# Nanobody variants against a DUF1902 domain-containing protein from Pseudomonadota

Target sequence: MLRIFYMDDCEWWIGDATEAEMIAAFQDEYGEREGMEDEVYALSDDLLDSTPFYYDENDLSLTRTFREQLALEDHNDPTPRLFAGTEW

Starting nanobody, numbered sequentially along the chain: QVQLQESGGGLVQAGGSLRLSCAASGYTDAIIATGWYRQAPGKEREFVAAIYWTGRTEYADSVKGRFTISRDNAKNTVYLQMNSLKPEDTAVYYCAAGVGGRGRDPYWGQGTQVTVSS

The two are predicted to dock like this:
């Protein structure tokens, strides 16, 4: 089952994976970083229902919840990957 | 969308202080990170400090203990208090804001010049 993970203050990821697997994939893309085990977590139902996803780059007034966006993702793809965030 | 306006730059003697401000307007609820970058002539733009939606802060090693980033949510303004300034801090300082979405570049301000004389 796909879940949404807070990876750091800039990025949330999606995957059907453990926290350790999500961290490994994140570090494979961005390089090693200390202490991720203490920061990474799967989002609760409350956070999925309350966190806005800004889906239209030309109109920031247009949002859906993270839960609504999760429903639109490819649930046949378990691969840890970017869900939302900023290219900082 | 999101607009950022920097202010507070200027000329200051080494050892002095300045406070930079970054005022945000537009869809500011979308902002998840606000930070400061700087660029000296002939150098690449470098990270200085950031403050995140959680309240967590981050600093470049070269400014730790001298610079403090803070946020006033009522004014949608992020500040950079710069103390013990050195000539090496001379640069154009840019405010940047990251928003929560997919594939988004950060929003950038126009920059404010900081010049530290010896």

All structures and binding effects described here, however plausible, come from computation and have not been measured.

## CDR1 and CDR3 contacts

The first variant carries I32M in CDR1, where Ile32 rests against the target's Cys10, Trp12 and Thr86. It is a poorer predicted binder than the starting design, which stays the running best. No reliable pose emerges, so it is only a guess that branched isoleucine fits better than flexible methionine.

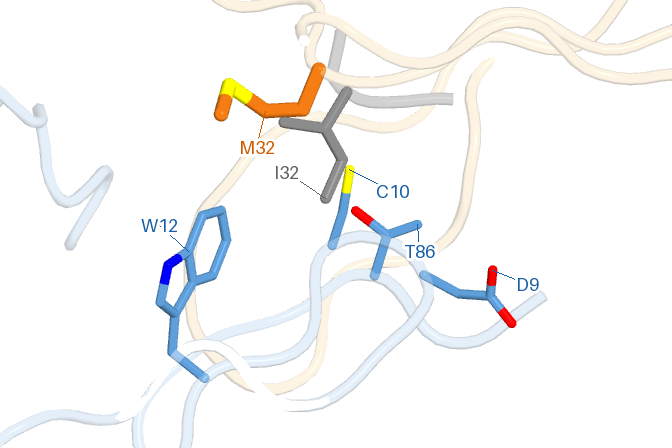
I32M beside target Asp9, Cys10, Trp12 and Thr86, with the old side chain gray, the new one orange and the target's residues blue. The close-ups each come from a single predicted structure, whose polar contacts are dashed; some don't hold up in repeat predictions, and the text doesn't count them.

G101V alters a CDR3 glycine whose backbone hydrogen-bonds to that of target Gly85. This is a better predicted binder and becomes the running best. Val101 trades that bond for packing against target Glu57, and nearby contacts shift: binder Asp29 gains a backbone bond to target Tyr54 while binder Gly100 loses one. Replacing glycine may steady a very flexible loop.

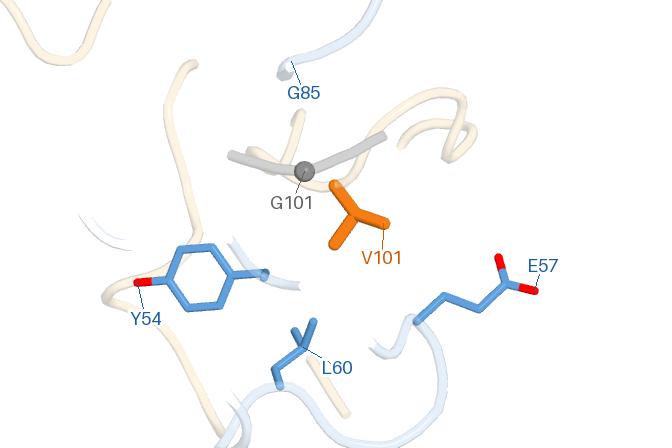
G101V with target Tyr54, Glu57, Leu60 and Gly85.

Binder Ala33 lies against target Trp88, and A33R makes it long and charged. The variant is a far poorer predicted binder and is dropped. Its pose is too uncertain to interpret, though arginine probably lacks room beside the indole ring.

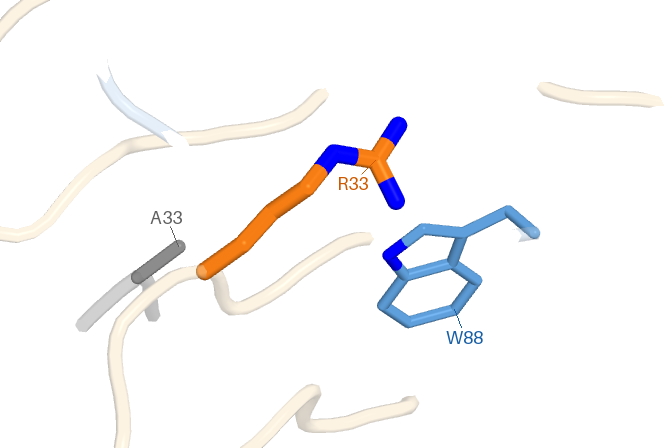
A33R next to target Trp88.

Y27I replaces a CDR1 tyrosine that touches target Leu60 and Ser61. Predicted binding is about the same, and Tyr27 stays. Isoleucine reaches both residues too, suggesting that this contact needs no aromatic ring.

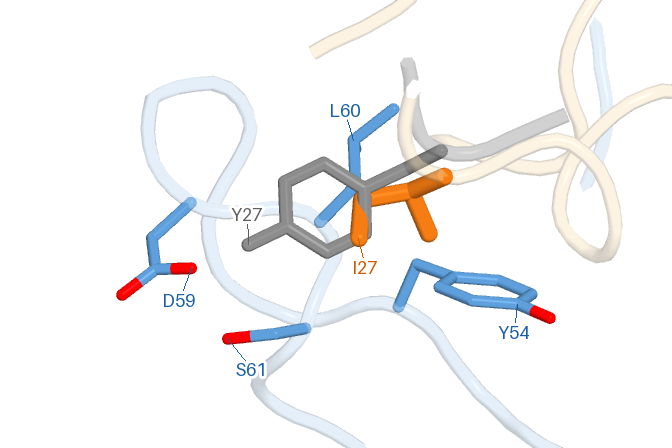
Y27I near target Tyr54, Asp59, Leu60 and Ser61.

## The CDR3 loop

In the running best, Gly100 makes a backbone hydrogen bond with target Gly85. With G100M, the nanobody is a far better predicted binder, and the substitution is carried forward. Met100 gives up the bond and nestles against target Trp12, Tyr54 and Phe66. A flexible, sulfur-containing chain suits aromatic surroundings, and it likely buries hydrophobic surface that glycine leaves uncovered.

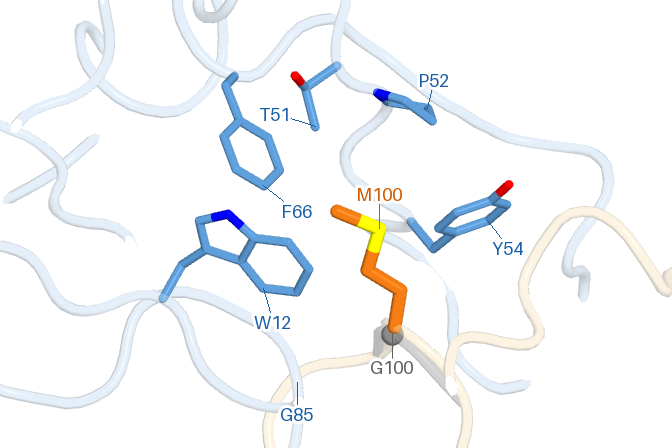
G100M among target Trp12, Tyr54, Phe66 and their neighbors.

G103L changes another binder glycine that bonds to the backbone of target Gly85. The result is a poorer predicted binder, so Gly103 stays. Leucine touches target Leu82, and the bond disappears. The loop may need glycine's small size or backbone freedom here more than it needs extra packing.

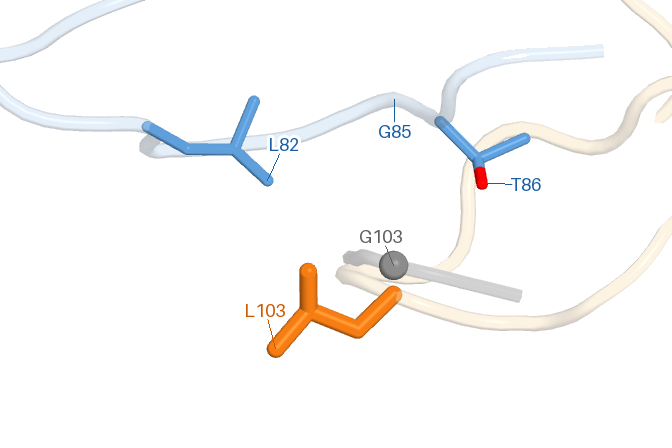
G103L with target Leu82, Gly85 and Thr86.

Binder Gly98 only grazes target Trp88. G98L yields a better predicted binder, which becomes the running best. Leu98 contacts target Cys10, Thr86, Glu87 and Trp88, apparently filling a gap beside the target's C-terminus. Binder Tyr37 now meets Trp88 as well, and binder Arg104 forms a salt bridge with target Glu57.

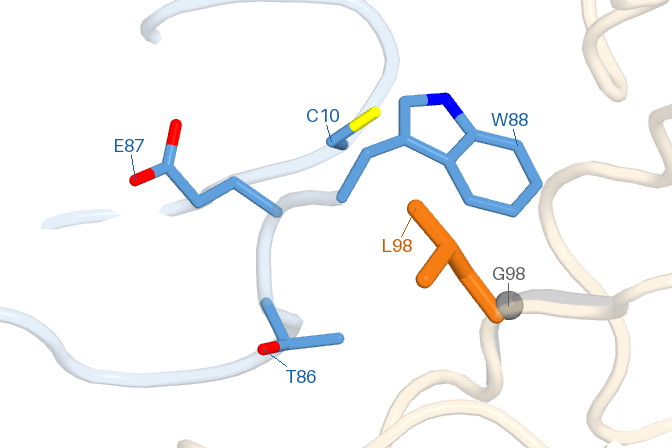
G98L with target Cys10, Thr86, Glu87 and Trp88.

V101G restores the original glycine in place of a valine that now leans on target Tyr54 and Glu57. The reversion is a poorer predicted binder, and Val101 is kept. The backbone bond to target Gly85 returns, but binder Arg104 loses its salt bridge with Glu57 and its bond to target Thr86. This fits the idea that a side chain at 101 helps organize the loop.

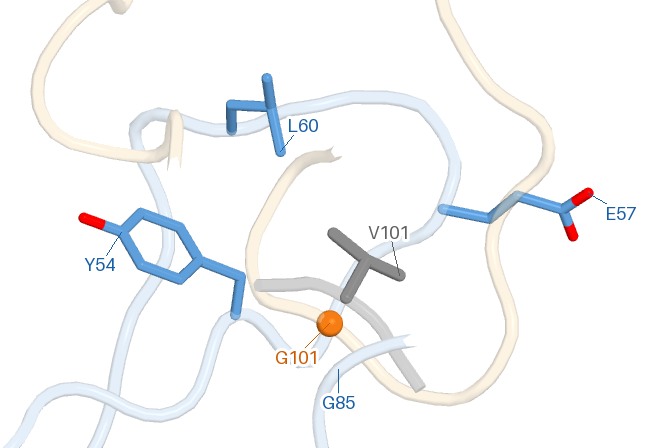
V101G with target Tyr54, Glu57, Leu60 and Gly85.

## Around target Trp88 and Asp9

G35N adds a polar side chain to a CDR1 glycine that lightly brushes target Trp88. A far poorer predicted binder results, and it is set aside. Asn35 does touch Trp88, but binder Ala33 and Ala50 lose contact with the ring, and binder Tyr52 loses its hydrogen bond to that residue. The added bulk probably pushes the tryptophan out of its seat.

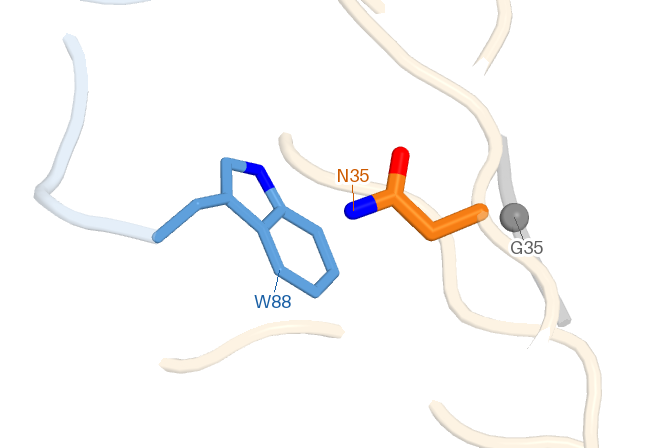
G35N beside target Trp88.

In CDR2, Tyr52 sits against target Asp9 and Cys10 and hydrogen-bonds to Trp88. Y52L is a far poorer predicted binder, so the tyrosine stays. Leucine keeps the packing but not the bond, and binder Trp53 and Thr54 lose their hydrogen bonds to Asp9. Binder Arg56 gains salt bridges with target Asp8 and Glu39, while binder Glu58 comes unfavorably close to Asp9. Tyrosine seems to help hold CDR2 in register.

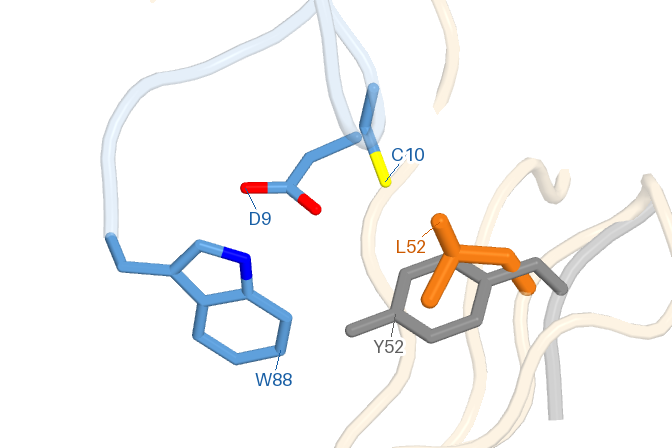
Y52L with target Asp9, Cys10 and Trp88.

## CDR2 and CDR3 side chains

R102N removes a CDR3 arginine that forms a salt bridge with target Glu73, packs against Leu82 and Phe83, and bonds to the Phe83 backbone. The variant is a poorer predicted binder and is not kept. Asn102 touches target Leu82 and Ala84 and bonds to the backbone of Phe83, Ala84 and Gly85. These bonds apparently cannot make up for the lost charge pair and the loss of binder Gly103's bond to Gly85.

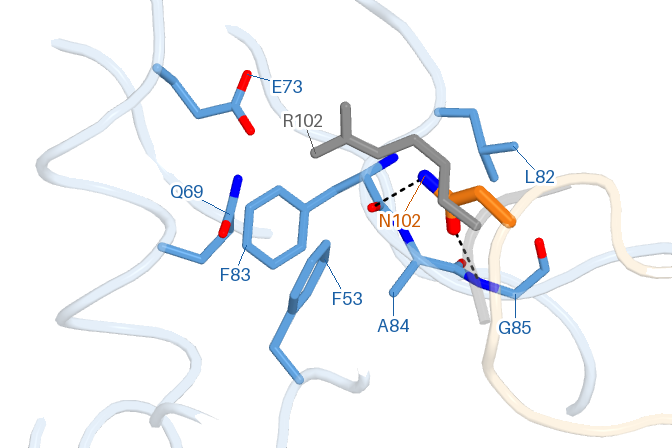
R102N with target Glu73, Leu82, Phe83, Ala84 and Gly85.

Binder Thr54 touches and hydrogen-bonds to target Asp9. T54Q is neither a better nor a poorer predicted binder to any clear degree, and Thr54 remains. The longer glutamine bonds to target Tyr6 instead, perhaps an even exchange, although binder Arg104 also loses its salt bridge.

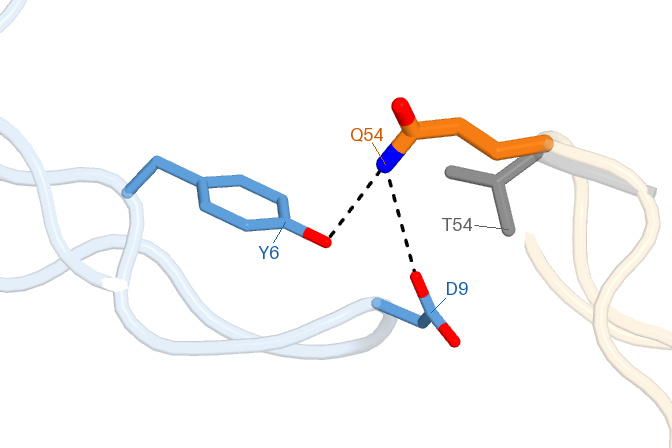
T54Q with target Tyr6 and Asp9.

Y107M replaces a CDR3 tyrosine that only skims target Glu57 and Leu60. The variant is a comparable predicted binder, leaving the running best unchanged. Methionine finds no consistent partner on the target, and with so marginal a contact there is probably little to lose.

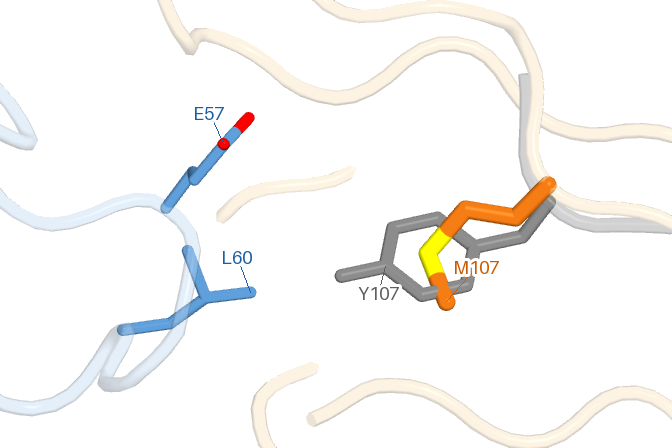
Y107M near target Glu57 and Leu60.

V101S puts a small polar residue where binder Val101 meets target Tyr54 and Glu57. Predicted binding hardly changes, and valine is retained. Serine loses that packing, but its backbone and that of binder Met100 both bond to target Gly85. Since serine does about as well as valine and glycine does worse, having a side chain may matter more than its hydrophobicity.

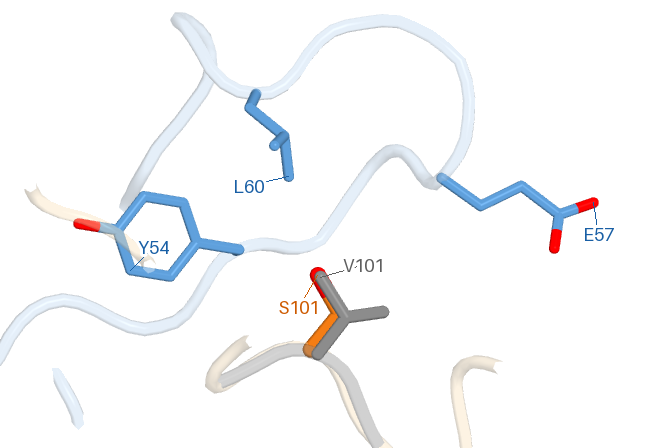
V101S with target Tyr54, Glu57 and Leu60.

G103F places an aromatic ring on the binder glycine that pairs with the backbone of target Gly85. This gives a poorer predicted binder, which is discarded. Phe103 keeps the bond and touches target Leu82, but neighboring binder Arg104 loses its contacts with target Glu57 and Thr86. Both leucine and phenylalanine fall short, so bulk here likely distorts the loop whether or not the bond survives.

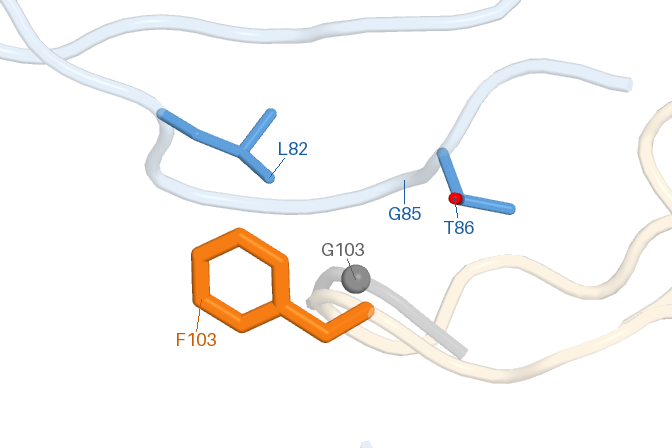
G103F with target Leu82, Gly85 and Thr86.

## Binder positions 52 and 107

Y52F removes just the hydroxyl from binder Tyr52, which bonds to target Trp88 and packs against Asp9 and Cys10. It is a poorer predicted binder, and tyrosine is kept. The ring still meets Asp9 and Cys10, but the Trp88 bond is gone, which points to a real role for the hydroxyl. The setback is smaller than with leucine, perhaps because the neighboring CDR2 bonds to Asp9 survive.

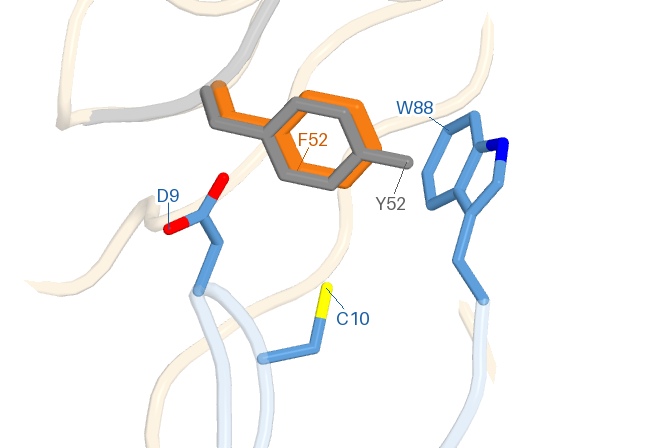
Y52F with target Asp9, Cys10 and Trp88.

Y52E exchanges the same tyrosine, with its contacts to target Asp9, Cys10 and Trp88, for an acid. The nanobody becomes a far poorer predicted binder, and the substitution is dropped. Glu52 still touches Cys10 but loses the Trp88 bond and puts a negative charge next to Asp9. As with leucine, binder Trp53 and Thr54 let go of Asp9, and repulsion plausibly adds to the damage.

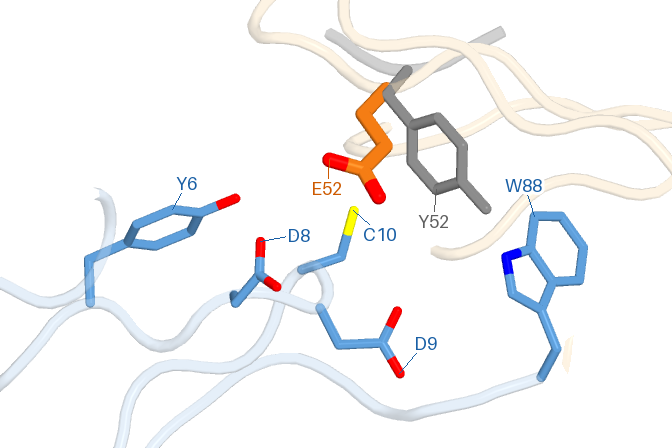
Y52E with target Tyr6, Asp8, Asp9, Cys10 and Trp88.

Y107F takes the hydroxyl from binder Tyr107, which lies at the fringe of target Glu57 and Leu60. It is an essentially equivalent predicted binder, so the running best stands. Like methionine, phenylalanine makes no lasting target contact, suggesting that this position contributes little.

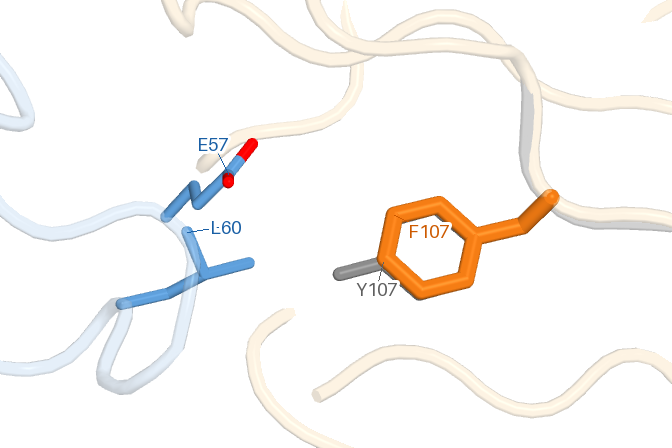
Y107F near target Glu57 and Leu60.

Y52K puts a positive charge where binder Tyr52 contacts target Asp9, Cys10 and Trp88. The outcome is a poorer predicted binder, and Tyr52 stays. Lysine packs against Asp9 and Cys10 and forms a salt bridge with Asp9, which may explain why it does better than glutamate. Like every replacement tried here, however, it lacks the bond to Trp88.

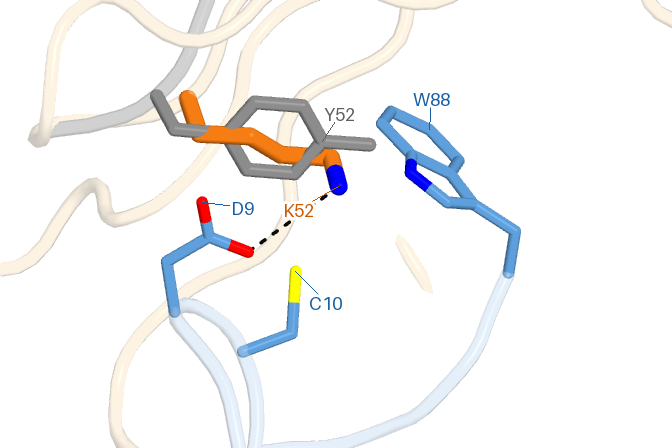
Y52K with target Asp9, Cys10 and Trp88.

## The best design and what the predictions favor

The best design overall combines G98L, G100M and G101V, all replacing CDR3 glycines. It is a far better predicted binder than the starting nanobody, and its interface is modelled with confidence.

Final sequence: QVQLQESGGGLVQAGGSLRLSCAASGYTDAIIATGWYRQAPGKEREFVAAIYWTGRTEYADSVKGRFTISRDNAKNTVYLQMNSLKPEDTAVYYCAALVMVRGRDPYWGQGTQVTVSS

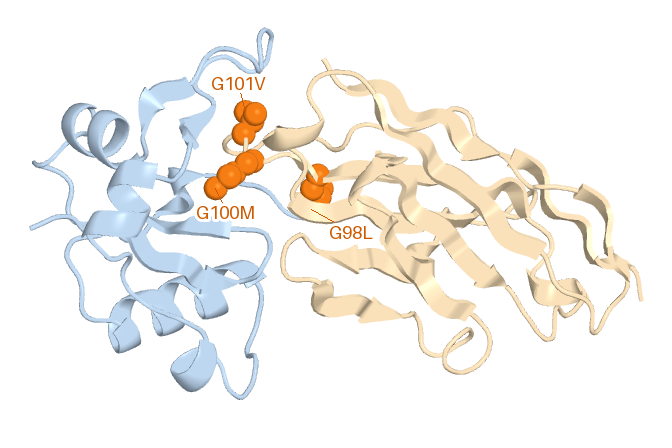
The whole final complex, with the target pale blue, the binder pale orange and the side chains that differ from the start as orange spheres.

The predictions favor hydrophobic side chains at two CDR3 sites: methionine at binder position 100, against target Trp12, Tyr54 and Phe66, and leucine at 98, beside target Cys10 and Thr86 through Trp88. At 101, valine or serine is preferred to glycine. Around target Trp88, they favor keeping binder Ala33 and Gly35 small and keeping Tyr52, whose hydroxyl bonds to that residue.

The target's acidic residues pair with binder arginines: Asp9 with Arg56, Glu73 with Arg102 and Glu57 with Arg104. Only Arg102 is tested directly, and it is preferred to asparagine. Binder Ile32 is favored over methionine, while positions 27, 54 and 107 tolerate the substitutions tried.

The predictions argue against crowding target Trp88, adding bulk at binder Gly103, or replacing binder Tyr52, particularly with leucine or with an acid that would face target Asp9.